User: The target is a DUF1902 domain-containing protein from Nocardia: MDDIDRHVQLSAIRVQWSAPDRTFVASTDQYPGITYQDESSLAAMSGLVETIHHRIDAGGTGAA

The starting design is a 90-residue minibinder: SSMIQQLIKIGEEINETVAKKLPGLSKREIDETGVQIFQLSVKLAYKFKEQKDLSFEEKAKIIQDTIKKKFDVDLSDELTEKLLKTILNN

In silico complex, binder last:
């Protein structure tokens, strides 16, 4: 159930090239303080998702 | 999760498809095009979870036709069905 909601988030993740960093930067309006960068656009996207999941788990309220 | 990891692997196969079908693209352009195809395909597949009047084959065809029209890329039946099964069965 949570995974289904997260998959909708995959299609809404913004992945943009950063010329200064020479990486793709993944972000989402759903979590506007969190980004993840990688040379691969798909890895940037999956890294963002993992970062968000870790932050939710670390927050400790209702998400676990 | 396992579902997200399966979807990311499908995305990697999409990048390989883009590289083969559009050989004039740079590595960066392949990556940019592939993620756009991946995200649109996933969006359509999730929309189809609510569409009970379409057969599995019709859903796959719509994804393939949409991607062909927008990106001029032919997604294989195998890859499209794998993406649909991953989303519809979870």
């Amino acid at each position: 159930m949570d995974d289904i909601d997260r998959h909708v988030q995959l299609s809404a993740i913004r992945v943009q090239w950063s010329a200064p960093d020479r990486t793709f930067v993944a972000s989402t309006d759903q979590y506007p303080g969190i980004t993840y960068q990688d040379e691969s656009s798909l890895a940037a996207m999956s890294g963002l998702v993992e970062t968000i999941h870790h932050r939710i788990d670390a927050g400790g309220t209702g998400a676990a | 999760s396992s579902m997200i990891q399966q979807l990311i692997k499908i995305g990697e196969e999409i990048n390989e498809t883009v590289a083969k079908k559009l050989p004039g693209l740079s590595k960066r352009e392949i990556d940019e095009t592939g993620v756009q195809i991946f995200q649109l395909s996933v969006k359509l597949a999730y929309k189809f979870k609510e569409q009970k009047d379409l057969s599995f084959e019709e859903k796959a065809k719509i994804i393939q036709d949409t991607i062909k029209k927008k990106f001029d890329v032919d997604l294989s039946d195998e890859l499209t069905e794998k993406l649909l099964k991953t989303i519809l069965n979870n």

Where do they meet?

Reply: The binder's first two helices cover the target's helical residues Leu10, Ser11, Ser41, Leu42, Met45, Ser46 and Val49, and reach its strand residues Trp17 and Phe24. All structures and binding changes here are predictions, not measurements.

User: The first candidate is R28E/K43R, in helix 2. Arg28 rests against target Trp17, and Lys43 grazes target Ser11. Which direction does binding move?

Reply: Downward, in the prediction. Both new residues keep those contacts, but binder Asp31 loses a hydrogen bond to target Ser41. The charge reversal may be responsible, though this pair cannot separate the edits.

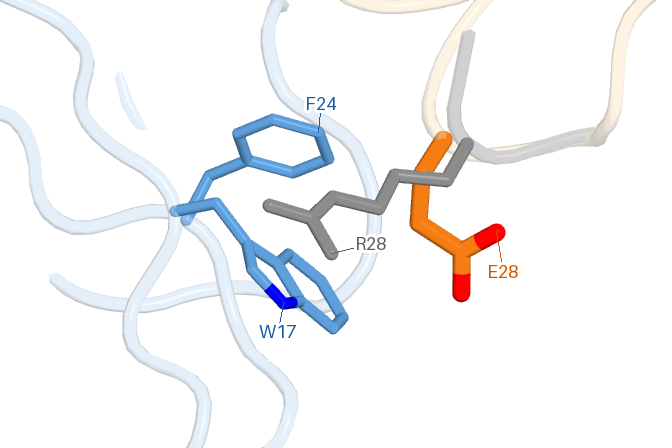
R28E is shown with the old side chain gray, the new one orange, and target Trp17 and Phe24 blue. Only one of the repeated predictions is pictured each time, with dashes for its possible hydrogen bonds; only those that persist from model to model count as bonds in the text.

User: Val35, in helix 2, sits against target Ser41. Would V35S make a stronger or weaker binder?

Reply: A weaker one, as modelled. Serine only brushes target Val15 and Ser41, and binder Gln39 loses its hydrogen bonds to the target backbone. A small polar group probably leaves this largely hydrophobic spot underfilled.

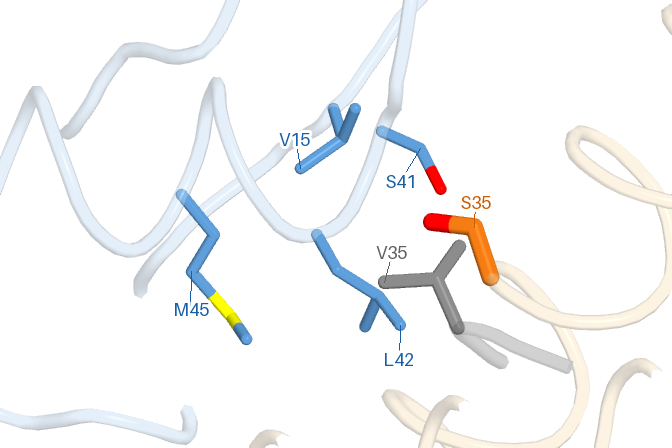
V35S is shown with target Val15, Ser41, Leu42 and Met45.

User: Phe38, in helix 2, contacts target Leu10, Leu42 and Met45. Would F38I tighten or loosen the grip?

Reply: It is predicted to loosen it. Of those three, isoleucine keeps only Leu42. Although hydrophobic, it apparently cannot span the patch as the ring does.

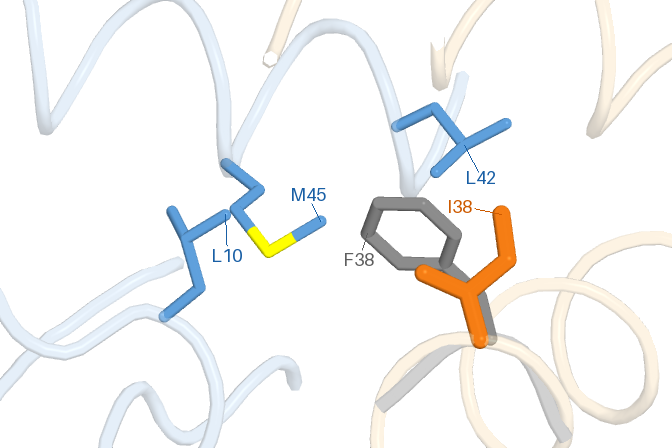
F38I is shown with target Leu10, Leu42 and Met45.

User: Ile4, in helix 1, leans on target Val49. Which way does binding go with I4S?

Reply: Predicted binding stays about flat. Serine hardly reaches Val49, which suggests that this contact contributes little. The starting design remains the current lead.

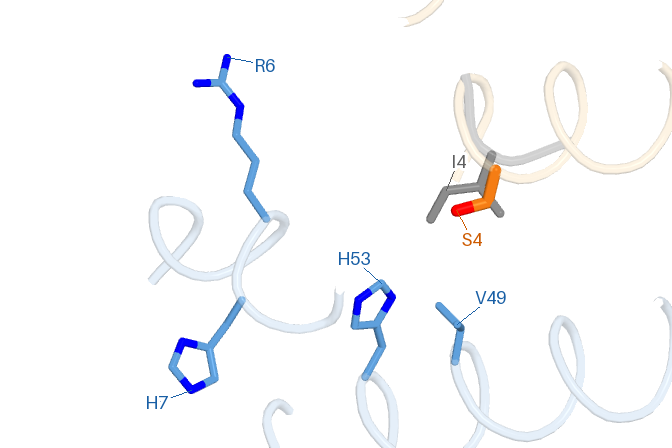
I4S is shown with target Arg6, His7, Val49 and His53.

User: F38A removes the ring lying across target Leu10, Leu42 and Met45. Is the result stronger or weaker?

Reply: Far weaker, by prediction. The binder cannot be placed reliably, so there are no new contacts to describe. A methyl group presumably leaves much of the hydrophobic patch uncovered.

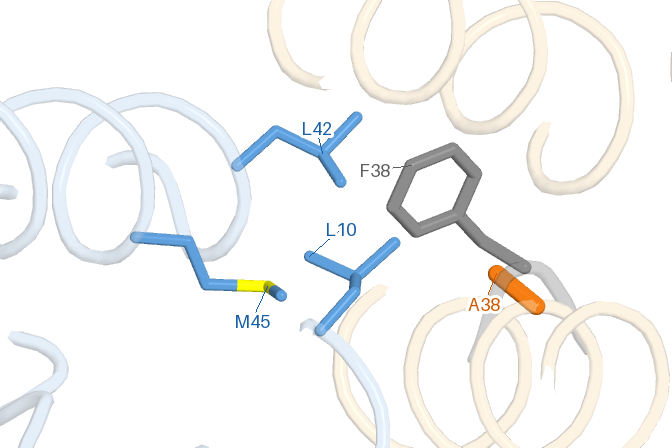
F38A is shown with target Leu10, Leu42 and Met45.

User: Gln39, in helix 2, hydrogen-bonds to the target backbone at Leu10 and Ile13 and touches its Ser11 and Met45. Would Q39N tighten or loosen the hold?

Reply: Loosen it greatly, the prediction says, and no dependable bound arrangement emerges. Asparagine keeps the amide but is one carbon shorter, so it may fall short of those backbone partners.

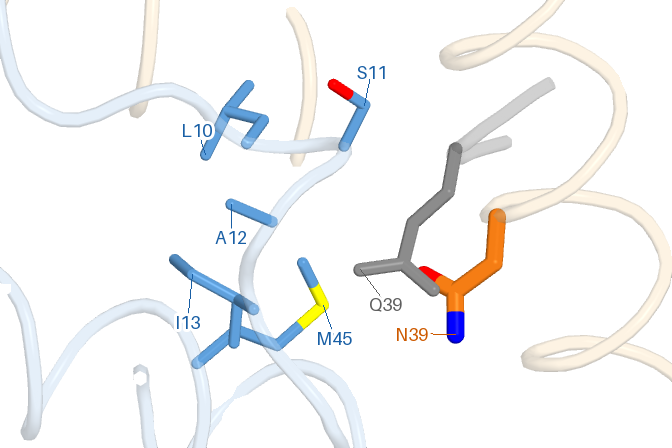
Q39N is shown with target Leu10, Ser11, Ile13 and Met45.

User: Where does binding move with R28E alone, replacing the arginine against target Trp17?

Reply: Downward, as computed, so K43R is not needed to explain the earlier loss. Glutamate still touches Trp17, but an aromatic face attracts positive charge, and that cation–pi attraction may be what is lost.

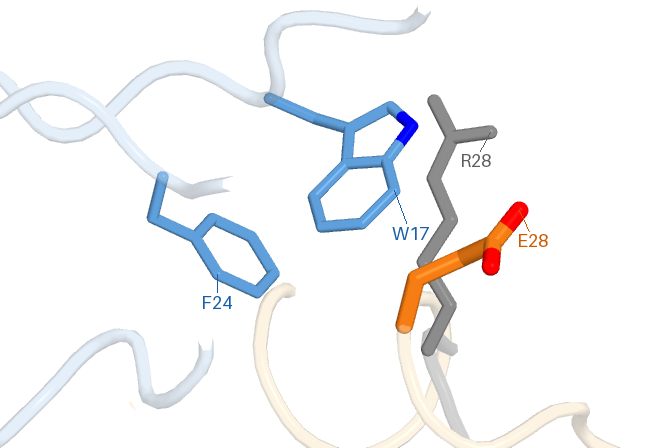
R28E is shown with target Trp17 and Phe24.

User: Asn15, in helix 1, only skims target Leu42. Would you call N15S stronger or weaker?

Reply: Neither; predicted binding is comparable to before. Serine skims Leu42 too, so the position seems peripheral. The edit is not kept.

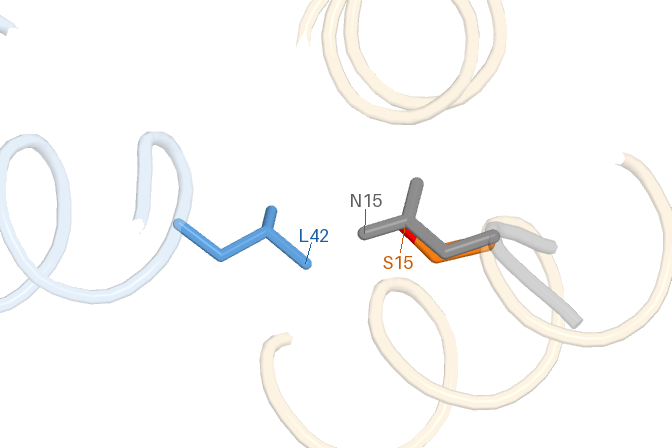
N15S is shown with target Leu42.

User: V35I enlarges the valine beside target Ser41. Would that tighten or loosen the grip?

Reply: Tighten it, in the model. Ile35 meets target Val15, Leu42 and Met45 as well as Ser41, and binder Arg28 gains target Phe24. The extra carbon probably fills a hydrophobic gap, outweighing a hydrogen bond lost between binder Asp31 and target Ser41. This candidate becomes the current lead.

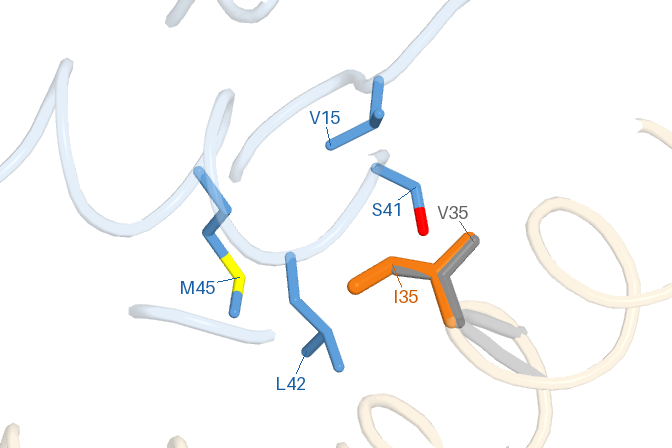
V35I is shown with target Val15, Ser41, Leu42 and Met45.

User: Asp31, in helix 2, touches target Phe24 and Ser41, hydrogen-bonding to the latter through both side chain and backbone. Which direction does D31T take binding?

Reply: Sharply downward, by prediction. Threonine retains only the bond from its own backbone to Ser41. Its short, branched side chain probably has the wrong shape for the other contacts.

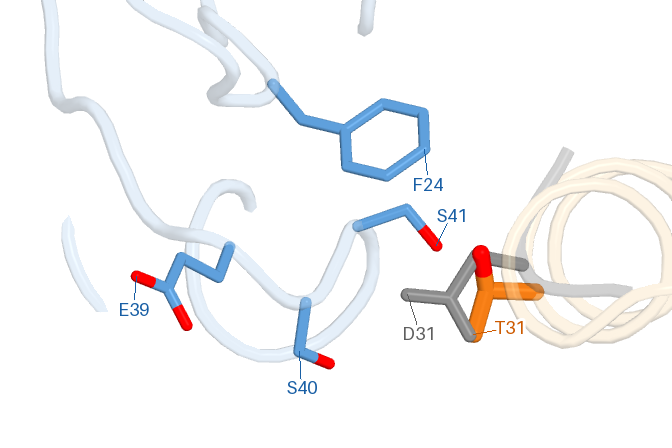
D31T is shown with target Phe24, Glu39, Ser40 and Ser41.

User: Arg28 now lies against both target Trp17 and Phe24. Would R28E make the current lead stronger or weaker?

Reply: It is again predicted weaker. Glutamate keeps Trp17 but loses Phe24, consistent with these rings preferring a long, positive side chain.

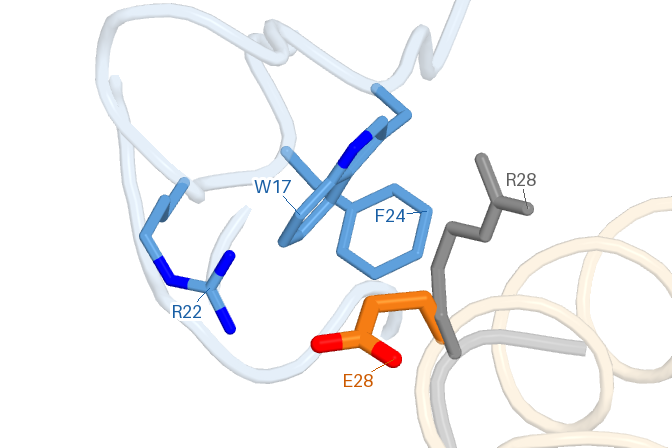
R28E is shown with target Trp17, Arg22 and Phe24.

User: Asn89, in helix 4, has no lasting contact with the target. Would N89F tighten or loosen the hold?

Reply: Likely neither, going by the prediction. Phenylalanine finds no regular partner either, presumably because it is too far from the interface. Asn89 stays.

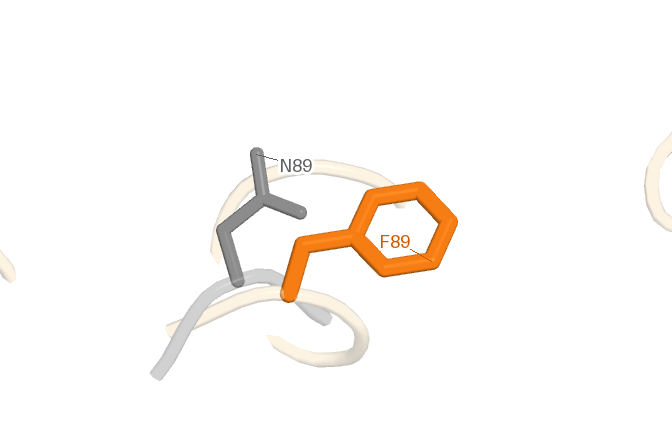
N89F is shown, with no target residue near enough to draw.

User: Glu12, in helix 1, grazes target Leu42, and Glu32, in helix 2, rests on target Phe24. Which way does binding move with E12D/E32D?

Reply: Downward, as modelled. Both aspartates keep those contacts, but binder Asp31 loses its packing against target Ser41 and its bond to that residue's backbone. Shortening its neighbor may unsettle Asp31, though neither edit can be blamed alone.

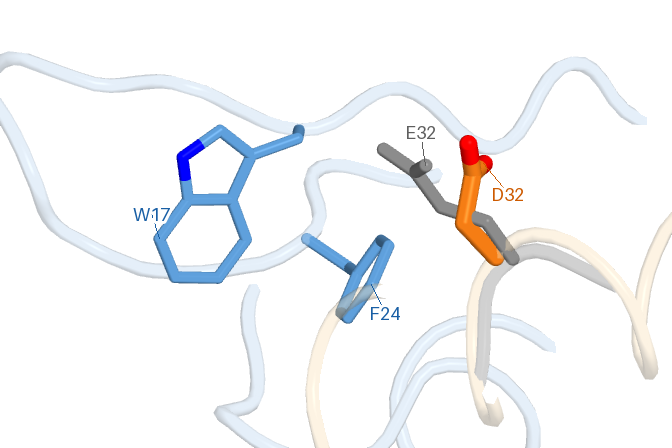
E32D is shown with target Trp17 and Phe24.

User: Val42, in helix 2, touches target Ser11 in the starting design but has no consistent contact in the current lead. Is V42Q stronger or weaker?

Reply: Stronger, by prediction. Gln42 reaches Ser11, where a longer polar side chain plausibly suits the hydroxyl. Elsewhere, binder Ser1 gains a backbone hydrogen bond to target Asp2, and binder Ile8 trades target Ser46 for Leu10. The current lead now carries V35I/V42Q.

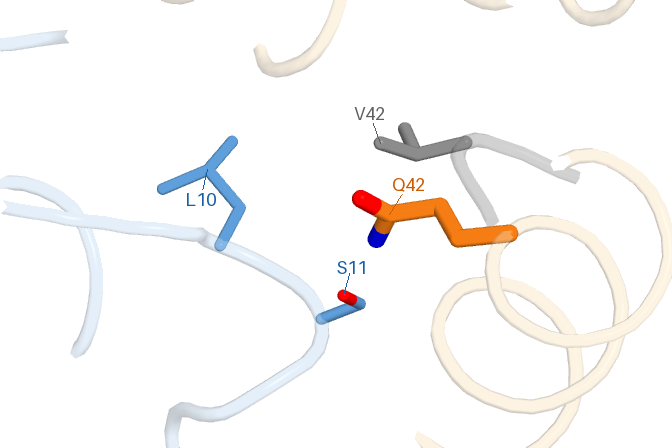
V42Q is shown with target Leu10 and Ser11.

User: R28M puts a neutral chain where arginine meets target Trp17 and Phe24. Would the grip tighten or loosen?

Reply: It is expected to loosen. Methionine still touches both rings, while binder Ser1 loses its bond to target Asp2. Packing alone seems insufficient, which strengthens the case for arginine's charged group.

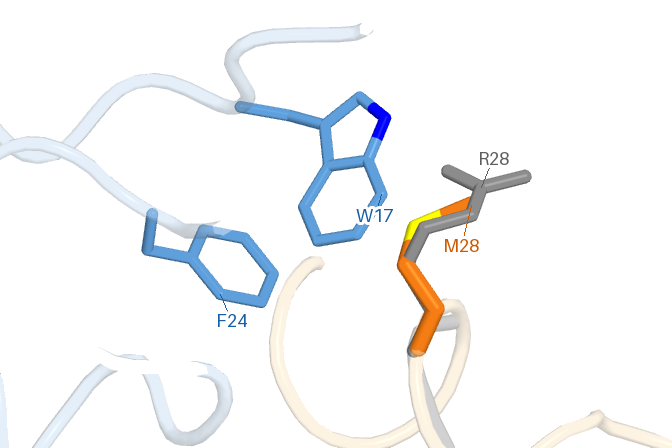
R28M is shown with target Trp17 and Phe24.

User: Gln39 currently bonds to the target backbone at Leu10, Ser11 and Ile13. Where does Q39Y send binding?

Reply: Steeply downward, in the prediction. Tyrosine lies against Ser11 without any of those bonds, and binder Ile35 loses target Ser41 and Leu42. The bulky ring probably cannot stand in for an amide that donates and accepts hydrogen bonds at just the needed distance.

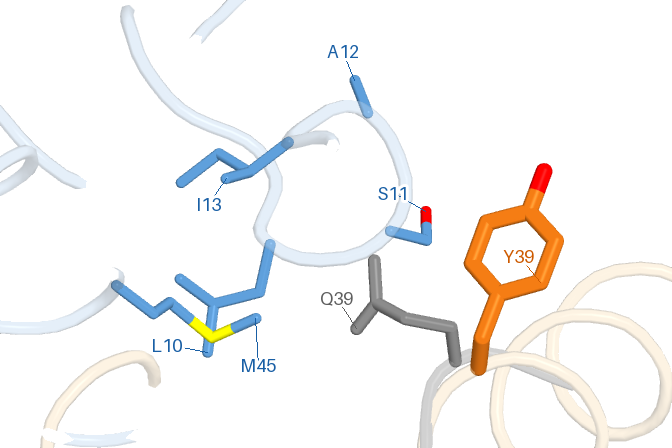
Q39Y is shown with target Leu10, Ser11, Ile13 and Met45.

User: In helix 2, Lys27 brushes target Ser40, while Phe38 now contacts target Leu42 and Met45. Would K27Y/F38A be stronger or weaker?

Reply: Much weaker, as computed, with no trustworthy placement on the target. F38A alone does the same to the starting design, so it is the likely cause, and the effect of K27Y is unknown.

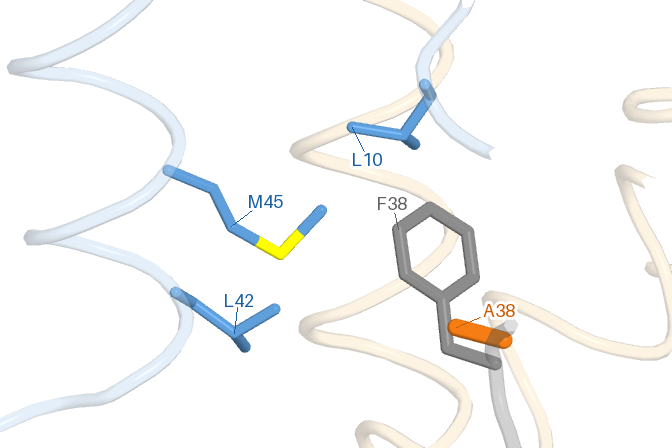
F38A is shown with target Leu10, Leu42 and Met45.

User: Glu12 now rests on target Leu42, and Arg28 on target Trp17 and Phe24. Would E12D/R28L tighten or loosen the hold?

Reply: Loosen it, according to the model. Leu28 keeps both rings, but Asp12 scarcely reaches target Leu42, which binder Ile35 also loses. The missing positive charge would fit the other arginine replacements, though E12D may contribute.

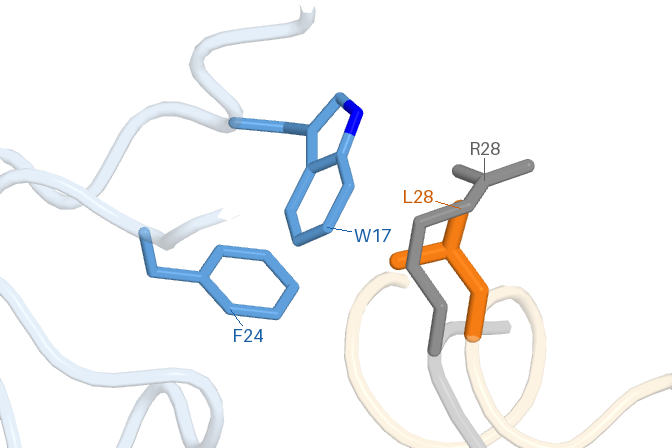
R28L is shown with target Trp17 and Phe24.

User: Asp31 touches target Phe24 and bonds twice to target Ser41, while Gly34, a turn along helix 2, has no regular target partner. Which direction does binding move with D31N/G34A?

Reply: Upward, by prediction, and both edits are kept. Asn31 retains those contacts, adding target Ser40 and a hydrogen bond to the Ser41 side chain. Ala34 still has no regular partner. A neutral amide may sit better near target Glu39, and alanine may steady the helix, but their contributions cannot be separated.

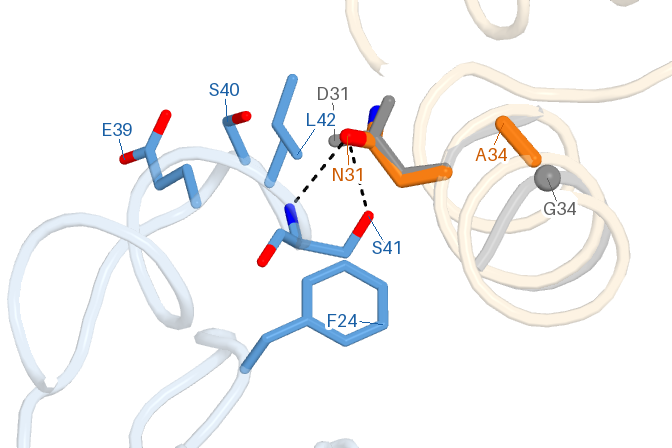
D31N/G34A is shown with target Phe24, Glu39, Ser40, Ser41 and Leu42.

User: Which design comes out best overall?

Reply: The one carrying D31N/G34A/V35I/V42Q, predicted to bind far better than the start, with a confidently modelled interface. Its sequence is: SSMIQQLIKIGEEINETVAKKLPGLSKREINETAIQIFQLSQKLAYKFKEQKDLSFEEKAKIIQDTIKKKFDVDLSDELTEKLLKTILNN

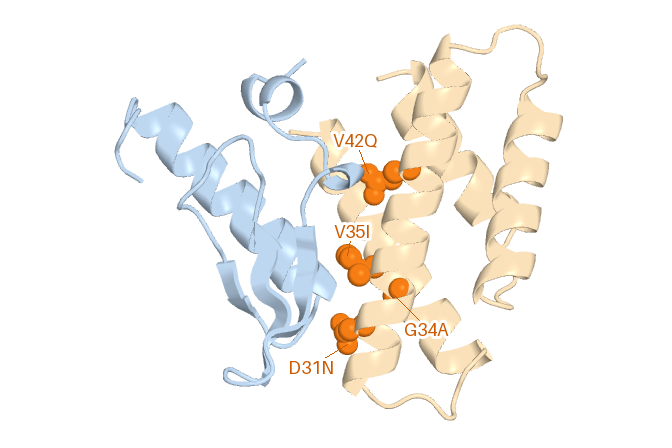
The final complex is shown with the target pale blue, the binder pale orange, and side chains that differ from the start as orange spheres.

User: What does this target want from a binder?

Reply: The predictions favor an interface carried by helix 2, with a well-filled hydrophobic center. Binder Ile35 and Phe38 together cover target Leu10, Val15, Leu42 and Met45. Around them, polar side chains need the proper reach: Gln39 for the target backbone at Leu10 and Ile13, Gln42 for target Ser11, and Asn31, tried only alongside Ala34, for target Ser41. Position 28 favors arginine against target Trp17, probably for its charge.

They argue against shrinking binder position 35 or 38, giving 39 a shorter amide or an aromatic ring, placing threonine at 31, or making 28 acidic or hydrophobic. The single edits at binder positions 4, 15 and 89 make little predicted difference.